# Shaping a nanobody interface against an archaeal AbrB family regulator

The target is an AbrB family transcriptional regulator from Archaea, and the sequence used may be just one domain of it. The binder is a 120-residue nanobody (VHH). All structures and effects on binding described here come from computation, not measurement.

Target sequence: MRISEIARIDSRGRILIPSSVRSTLGLREEAYVMLIADLESREIRLIPFADPEAQLYELRILMNDIPGALAKAATKLAEIGVDLLSTQSRTIYRGRLAEWYAVVDLSKCKVKAEALEAKLTGEGVARKVEVKKLTP

Starting nanobody: EVQLAESGGGLVEPGGSLRLSCAASGRTEGIATLGWGRQAPGKQRELVATIFSDGITNYVDSVKGRFTISRDNAKNTVYLQMNSLKPEDTAVYYCNAVYVGPSFDPKESWGQGTQVTVSS

A model of the two together, with the target as the first chain:
């Protein structure tokens, strides 16, 4: 199901999320949304807080640029209870090093955020992981 | 940073073999890949073989089955065994490293190069 609407940015940089979109997505007044801007695609994604208990983090993962590396990392994240909300990948050095950004909810994760880099690098799915908590 | 020193180039007959070596020094803990590129006269430099720190290797099709890359992690040294050499393999061969610096910043280093000449 897809809803398409046109909205105008006003003089203060604001846009109105149309009421049809708000009611379909269950967005209430006073709710927060996470705004993710991707400079390469020139897109903005709005992700509603589906759970007020969510523990939102951004992961920057450096990995080998080989077939299957991304799928392996995603599988490992799912196994330890990381909920992937948004992802973006790019090649840094083709065939050698790639970068994966992920916005995640760690509320059901078996591993604390502080230990996530050691877990992923120790299992060989990542070379480095930067973990950044997202706060409103 | 990472410094690279190549050796092992030379003149060889078609069908012959050479083994190149490259010692990596400096901040070697962050090395993701070691590899070999080559630049033939009038052509762009191309990577021909890479090896990851866990031993996974990649080759371009033109050398697959003839060239073998290997590494000694204790010495931070990478080798390229080149067999069944052809005149088309004539090039300057450069050692390559891709690494992640202390500020989470990806970097690439190239060596000074060693000449490989295959002629009858």
């Amino acid at each position: 199901m897809r809803i398409s609407e046109i909205a105008r940015i006003d003089s203060r940089g604001r846009i109105l999320i149309p009421s049809s979109v708000r009611s379909t997505l269950g967005l209430r007044e006073e709710a927060y949304v996470m705004l993710i801007a991707d400079l390469e695609s020139r897109e903005i994604r709005l992700i509603p807080f589906a759970d007020p208990e969510a523990q939102l983090y951004e992961l920057r993962i450096l990995m080998n640029d080989i077939p299957g590396a991304l799928a392996k990392a995603a599988t490992k994240l799912a196994e330890i209870g990381v909920d992937l909300l948004s992802t973006q990948s790019r090649t840094i050095y083709r065939g050698r090093l790639a970068e994966w950004y992920a916005v995640v909810d760690l509320s059901k994760c078996k591993v604390k955020a502080e230990a996530l880099e050691a877990k992923l690098t120790g299992e060989g799915v990542a070379r480095k992981v930067e973990v950044k908590k997202l706060t409103p | 940073e990472v410094q690279l020193a190549e050796s092992g180039g030379g003149l060889v007959e078609p069908g012959g073999s050479l083994r190149l070596s490259c010692a990596a020094s400096g901040r070697t803990e962050g090395i993701a890949t070691l590899g070999w590129g080559r630049q033939a006269p009038g052509k762009q430099r191309e990577l021909v073989a890479t090896i990851f720190s866990d031993g996974i290797t990649n080759y371009v099709d033109s050398v697959k089955g003839r060239f073998t890359i290997s590494r000694d992690n204790a010495k931070n040294t990478v080798y390229l065994q080149m067999n069944s050499l052809k005149p088309e393999d004539t090039a300057v061969y450069y050692c390559n490293a891709v690494y992640v610096g202390p500020s989470f910043d990806p970097k690439e280093s190239w060596g000074q190069g060693t000449q490989v000449t295959v002629s009858s």

The site spans three stretches of the target, mostly strand with some loop: R60 with L62 to I66, I92 to L97, and R127 to E130. It mixes hydrophobic side chains with long, positively charged ones.

Numbering is sequential along each chain, not by an antibody scheme. At the start, the binder's CDR1 and CDR2 reach target R96 and R127, with CDR2 also meeting target N64 and I66. CDR3 extends from target Y93 and L97 to the strand carrying K128. Each variant is built on, and compared with, the best design so far, called the baseline.

## A32R

A32R comes out far behind the starting design in the prediction. Binder A32, in CDR1, rests against target R127, whereas the arginine variant cannot be placed reliably on the target. A new positive charge near target R96 and R127 plausibly causes repulsion.

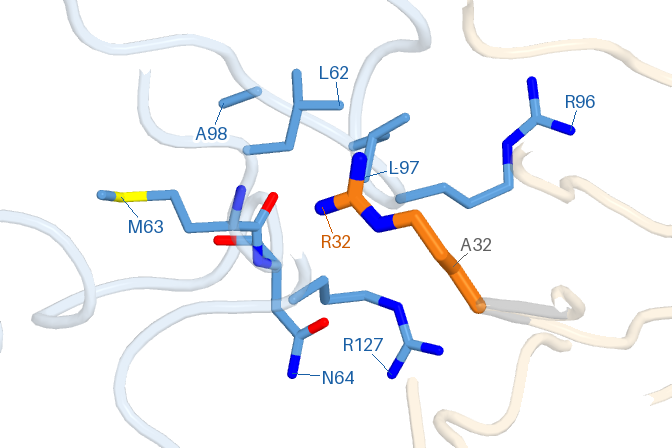
A32R laid onto the earlier pose near target L62, R96, L97 and R127, with the old side chain gray, the new one orange and target residues blue. Dashes in these pictures mark polar contacts in a single prediction; the text counts only contacts that most of the models share.

## A32F/S53G/V98L

With A32F/S53G/V98L, the prediction moves ahead, giving a new baseline. Where alanine reached only target R127, F32 also meets M63, N64 and L97, and its backbone hydrogen-bonds to R127. In CDR2, G53 gives up serine's hydrogen bond to target R127, while binder D54 gains one to target N64. In CDR3, L98 keeps target Y93 and L97 but loses R96, and binder P106 loses target I92.

Broader coverage by the phenyl ring is an attractive explanation, although the three substitutions are not separated here.

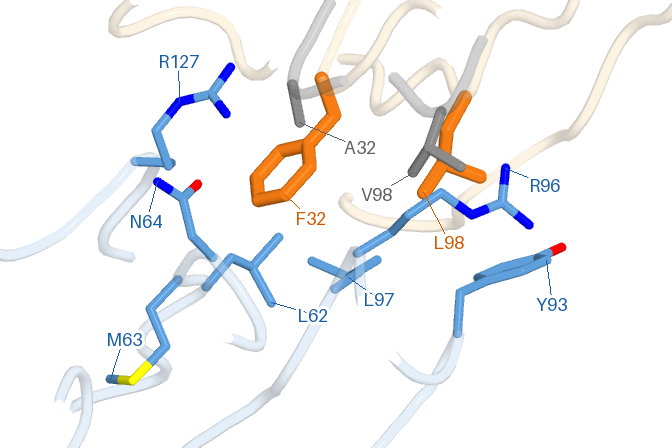
A32F and V98L with target M63, N64, Y93, R96, L97 and R127.

## T57I/L98V/D105E

T57I/L98V/D105E comes out ahead in the prediction, and all three substitutions are kept. Restoring V98 recovers its contact with target R96. Binder F32 also gains target R96 and binder P106 regains target I92, though binder F104 lies less extensively against target R60, L62 and V129.

Positions 57 (CDR2) and 105 (CDR3) have no persistent target contact before or after. The compact valine may fit better than leucine, but indirect effects from the other two remain possible.

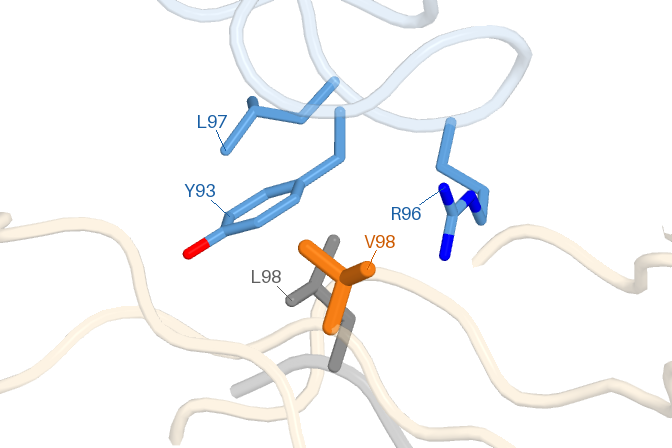
L98V beside target Y93, R96 and L97.

## F32N

F32N falls far behind in the prediction. In the baseline, the binder's ring lies against target L62, M63, N64, R96, L97 and R127. Asparagine hydrogen-bonds to target R127 and the backbone of R96 but leaves the rest of that patch, and binder P106 loses target Y93. This single substitution suggests that small polar contacts cannot replace broad nonpolar coverage here.

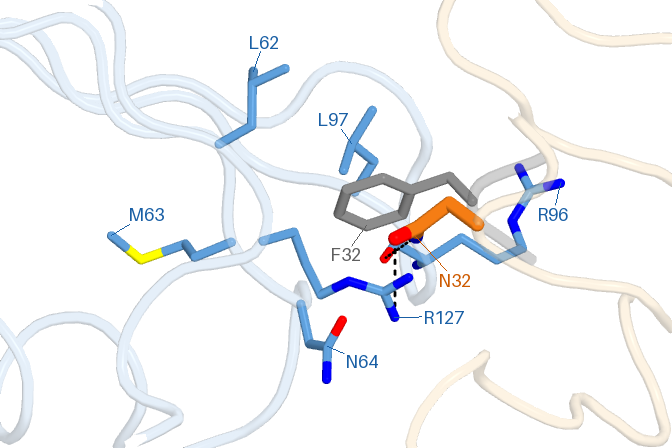
F32N among target L62, M63, N64, R96, L97 and R127.

## V100W/K107S/E108M

The prediction puts V100W/K107S/E108M far behind, with no dependable binding geometry. In the baseline CDR3, V100 only grazes target L62 and L97, and K107 grazes target Y93. Binder E108 lies against target Y93 and forms a salt bridge with R96. Methionine cannot supply that charge, and tryptophan may crowd its surroundings; either could contribute.

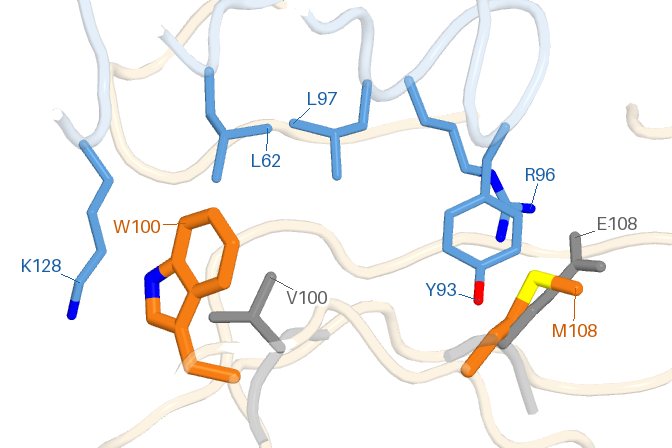
V100W and E108M with target L62, Y93, R96, L97 and K128.

## F32Y/P106Q/E108D

F32Y/P106Q/E108D trails by a wide margin in the prediction. Y32 hydrogen-bonds to target N64 and keeps L97 and R127, but loses L62, M63 and R96. Binder P106 had rested against target I92, Y93 and L97; glutamine keeps I92 and makes a backbone hydrogen bond to Y93, but leaves L97. D108 preserves the salt bridge to target R96. Binder F104 gains side-chain contacts while losing its hydrogen bond to target R60.

Reduced nonpolar coverage at binder positions 32 and 106 may outweigh the new hydrogen bonds.

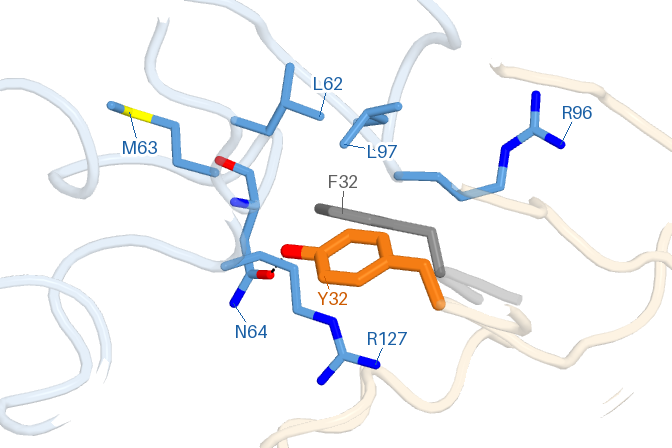
F32Y with target L62, M63, N64, R96, L97 and R127.

## T33D/G53D/N58H

T33D/G53D/N58H lands far behind in the prediction and yields no trustworthy complex. Binder T33, in CDR1, had leaned on target R96, while G53 and N58, in CDR2, only skimmed target R127 and I66, respectively. Aspartates near arginines look appealing, but a partly buried charge needs precise pairing to repay the loss of surrounding water. The responsible substitution cannot be identified.

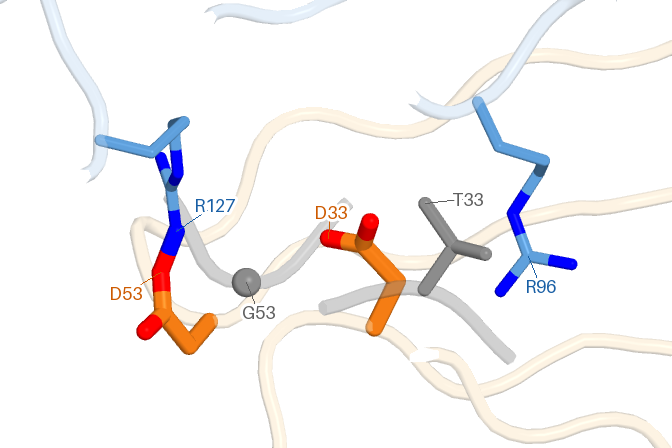
T33D and G53D near target R96 and R127.

## F52E

F52E alone drops the design far behind in the prediction, and its placement becomes uncertain. Binder F52, in CDR2, lies against target N64, I66 and R96. An aromatic face can cover both isoleucine and the flank of an arginine, a role that glutamate apparently cannot fill despite its complementary charge.

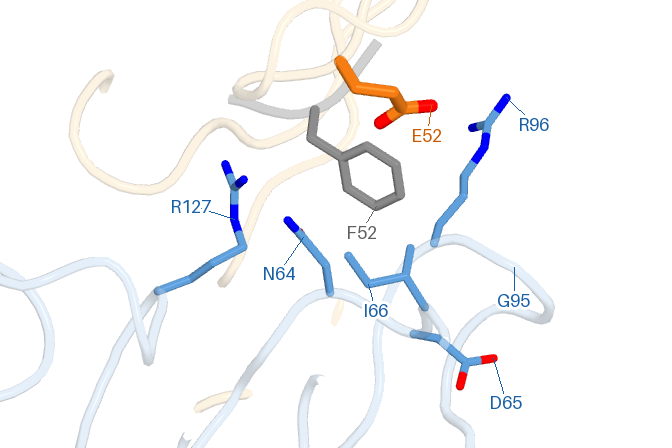
F52E near target N64, I66 and R96.

## G53L/D54S/F104W

For G53L/D54S/F104W, the predicted result is far behind the baseline. L53, like glycine, scarcely reaches target R127. S54 loses aspartate's hydrogen bond to target N64 and its contact with R127. In CDR3, W104 retains the backbone hydrogen bond to target R60 and the contact with K128, trading E130 for L62. Binder I31 gains a backbone hydrogen bond to target R127, while binder F32 loses target R96.

Losing the D54 interactions is a plausible cost, though it is not tested alone.

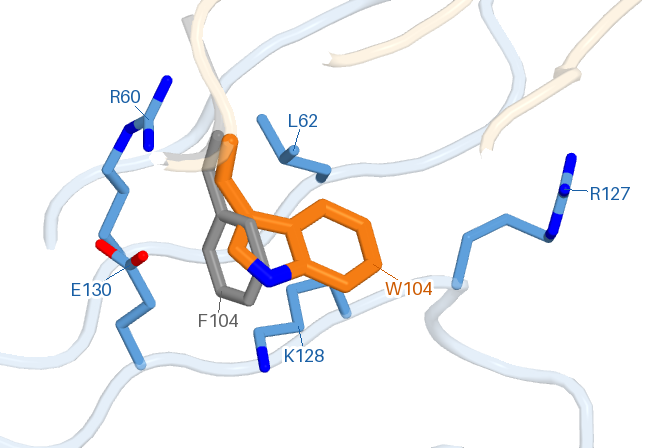
F104W with target R60, L62, K128 and E130.

## F32Y/T33N/F52Y

F32Y/T33N/F52Y comes out far behind, and the prediction settles on no reliable arrangement. All three original binder residues touch target R96, with F32 also covering L62 and L97, and F52 covering I66. Each replacement is more polar. The tyrosines keep their rings, but their hydroxyls may lack room or suitable partners.

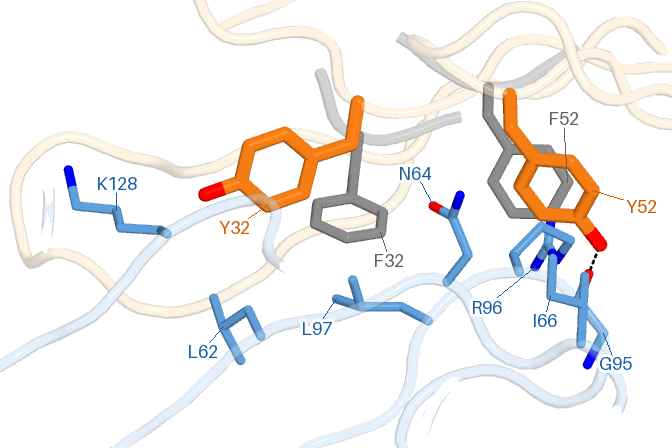
F32Y and F52Y near target L62, N64, I66, R96 and L97.

## V98I/S103R/E108R

A large predicted deficit follows V98I/S103R/E108R, again without a credible pose. These CDR3 substitutions enlarge the valine beside target Y93, R96 and L97, replace a serine that brushes target R60, and reverse the charge paired with target R96. Placing arginines opposite arginines is a likely liability, so the result says little about isoleucine itself.

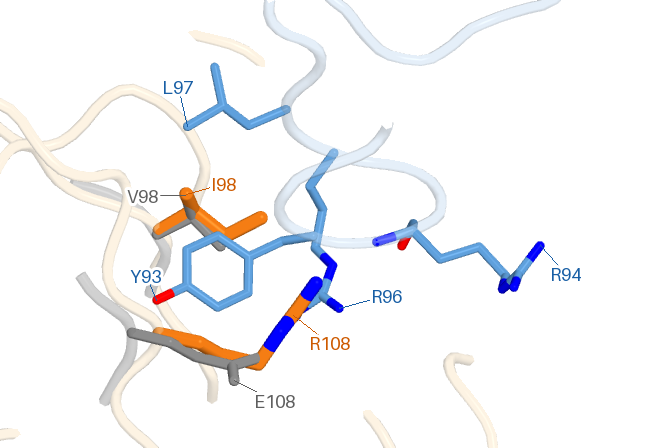
V98I and E108R laid onto the earlier pose near target Y93, R94, R96 and L97.

## I31F/T33V/F104A

I31F/T33V/F104A comes out about level in the prediction and is not carried forward. In CDR1, F31 remains as marginal to target R127 as isoleucine, and V33 keeps threonine's contact with target R96, although binder F32 loses its own. A104 gives up target K128 and E130 but preserves the backbone hydrogen bond to R60.

Unless the effects cancel, neither the hydroxyl at binder position 33 nor the ring at 104 appears essential.

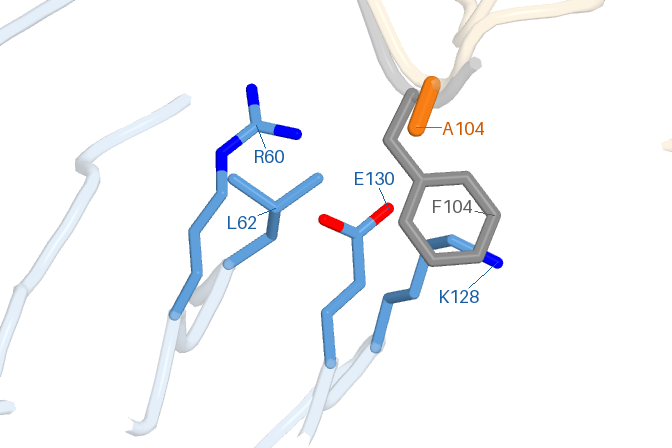
F104A with target R60, L62, K128 and E130.

## G101T

G101T pulls ahead in the prediction and joins the baseline. Neither glycine nor threonine at this CDR3 position makes lasting contact with the target. Nearby, however, binder F104 regains side-chain contact with target R60, L62 and V129, while binder F32 loses target R96.

Threonine restricts the backbone more than glycine and may favor a useful loop shape. The contacts alone do not settle the cause, particularly since the F104 ring seemed dispensable in the previous variant.

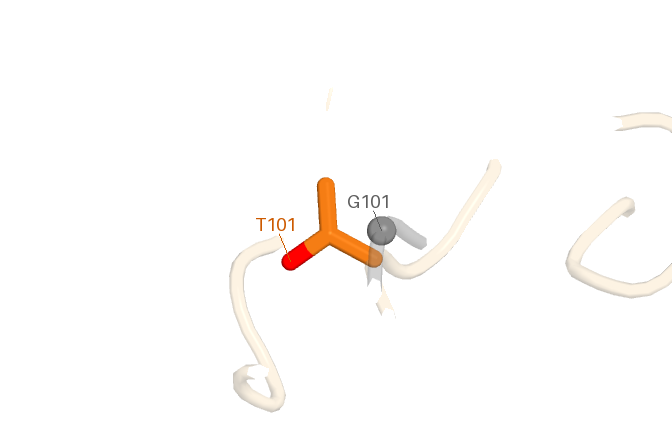
G101T, with no target residue close enough to be drawn.

## F52N

F52N leaves the design far behind in the prediction. Asparagine hydrogen-bonds to target N64 but gives up the ring's contacts with I66 and R96. Binder D54 also loses target R127, and binder P106 loses target Y93. Together with F52E, this suggests that the position needs nonpolar surface more than a polar partner.

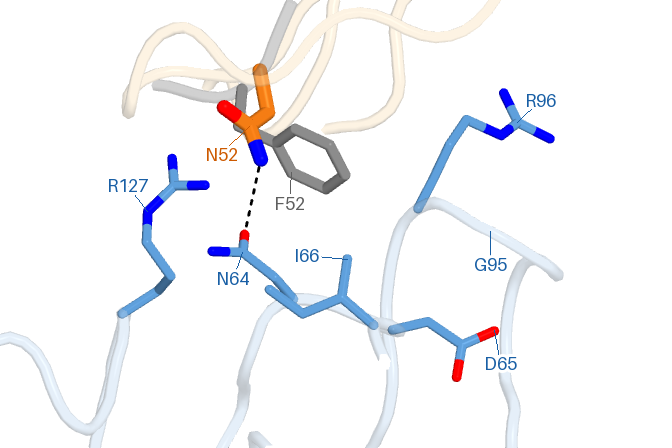
F52N beside target N64, I66 and R96.

## T50I/N96Q/V100D

In the prediction, T50I/N96Q/V100D sits far behind. I50, in CDR2, makes fuller contact with target R96 than threonine does, and binder Q96, in CDR3, retains the hydrogen bond to that arginine. V100, which in this baseline rests against target L62 and K128, becomes an aspartate that forms a salt bridge with K128 but leaves L62.

Binder P106 gains a backbone hydrogen bond to target Y93, but binder F32, D54 and F104 lose side-chain contact with target M63, R127 and R60, respectively. The new salt bridge may be poor compensation for placing a charge beside leucine, though the other substitutions could also matter.

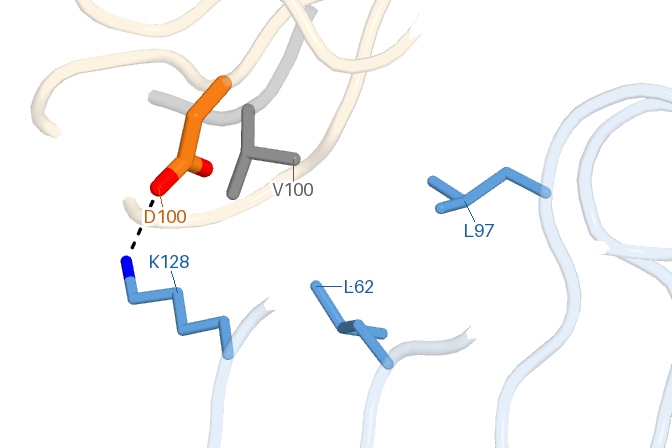
V100D with target L62, L97 and K128.

## I31L/T33P/P106T

I31L/T33P/P106T ends up far behind in the prediction, with no convincing docked structure. Binder I31 is peripheral, but T33 contacts target R96, and P106 contacts target I92, Y93 and L97. Adding a proline to CDR1 while removing one from CDR3 could reshape either loop.

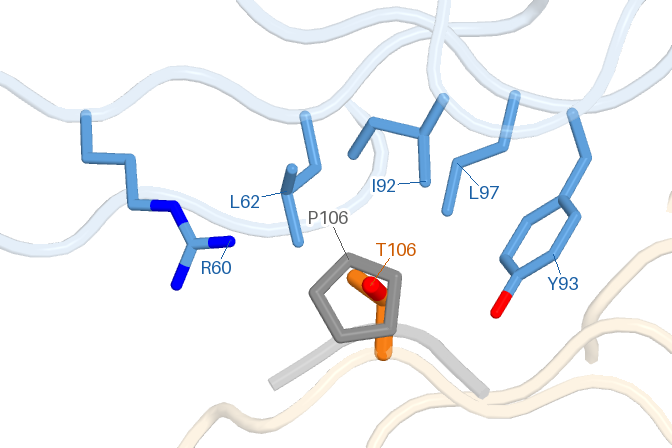
P106T near target I92, Y93 and L97.

## I31N/F32Y/F52L

The prediction places I31N/F32Y/F52L far behind. N31 gains a backbone hydrogen bond to target R127, and binder T33 also hydrogen-bonds to that arginine. Yet Y32 withdraws from the patch that phenylalanine covered, merely grazing target R127, and L52 keeps target N64 and R96 but misses I66. Binder D54 loses target R127, and binder P106 loses target Y93.

Every variant containing F32Y fares poorly, which casts suspicion on the hydroxyl, although none isolates it.

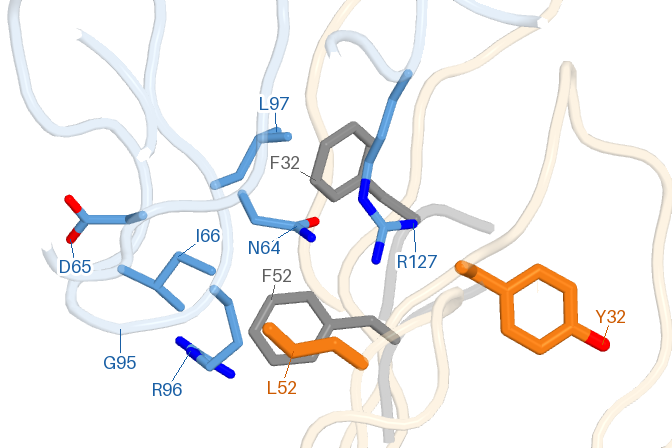
F52L and F32Y with target N64, I66, R96, L97 and R127.

## The resulting design

The best design carries A32F/S53G/T57I/G101T/D105E, with position 98 returned to valine. It comes out far ahead of the start in the prediction, and its modelled interface is moderately confident.

Best nanobody: EVQLAESGGGLVEPGGSLRLSCAASGRTEGIFTLGWGRQAPGKQRELVATIFGDGIINYVDSVKGRFTISRDNAKNTVYLQMNSLKPEDTAVYYCNAVYVTPSFEPKESWGQGTQVTVSS

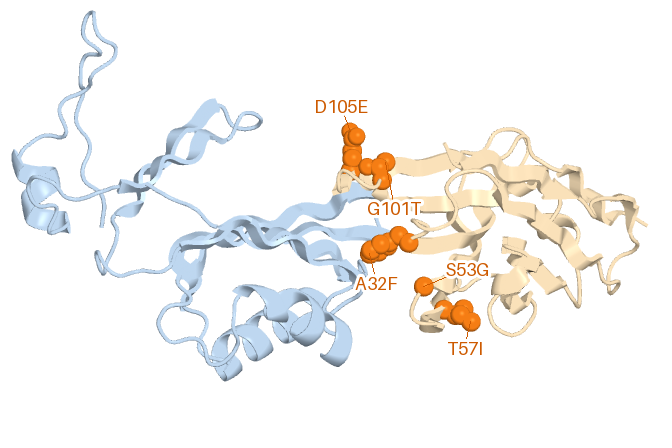
The whole complex, with the target pale blue, the binder pale orange and side chains that differ from the start shown as orange spheres.

## What this target wants from a binder

The predictions favor phenylalanine at two binder positions. F32 covers target L62, M63, N64, L97 and R127, while F52 covers target N64, I66 and R96. Single substitutions provide the clearest evidence for both.

Along CDR3, the favored design presents compact nonpolar side chains: V98 and P106 against target Y93 and L97, and V100 against target L62 and K128. Threonine is preferred to glycine at binder position 101, apparently indirectly. Position 104 hydrogen-bonds to target R60 through its backbone and may tolerate a smaller side chain.

Target R96 is a hub, meeting binder T33 and framework L47, a hydrogen bond from binder N96 and a salt bridge from binder E108. Binder D54 adds a hydrogen bond to target N64. These interactions look worth preserving, though none is tested alone.

The predictions argue against positive charge facing the target's arginines, polar replacements for F32 or F52, and giving up nonpolar coverage merely to gain a hydrogen bond or salt bridge.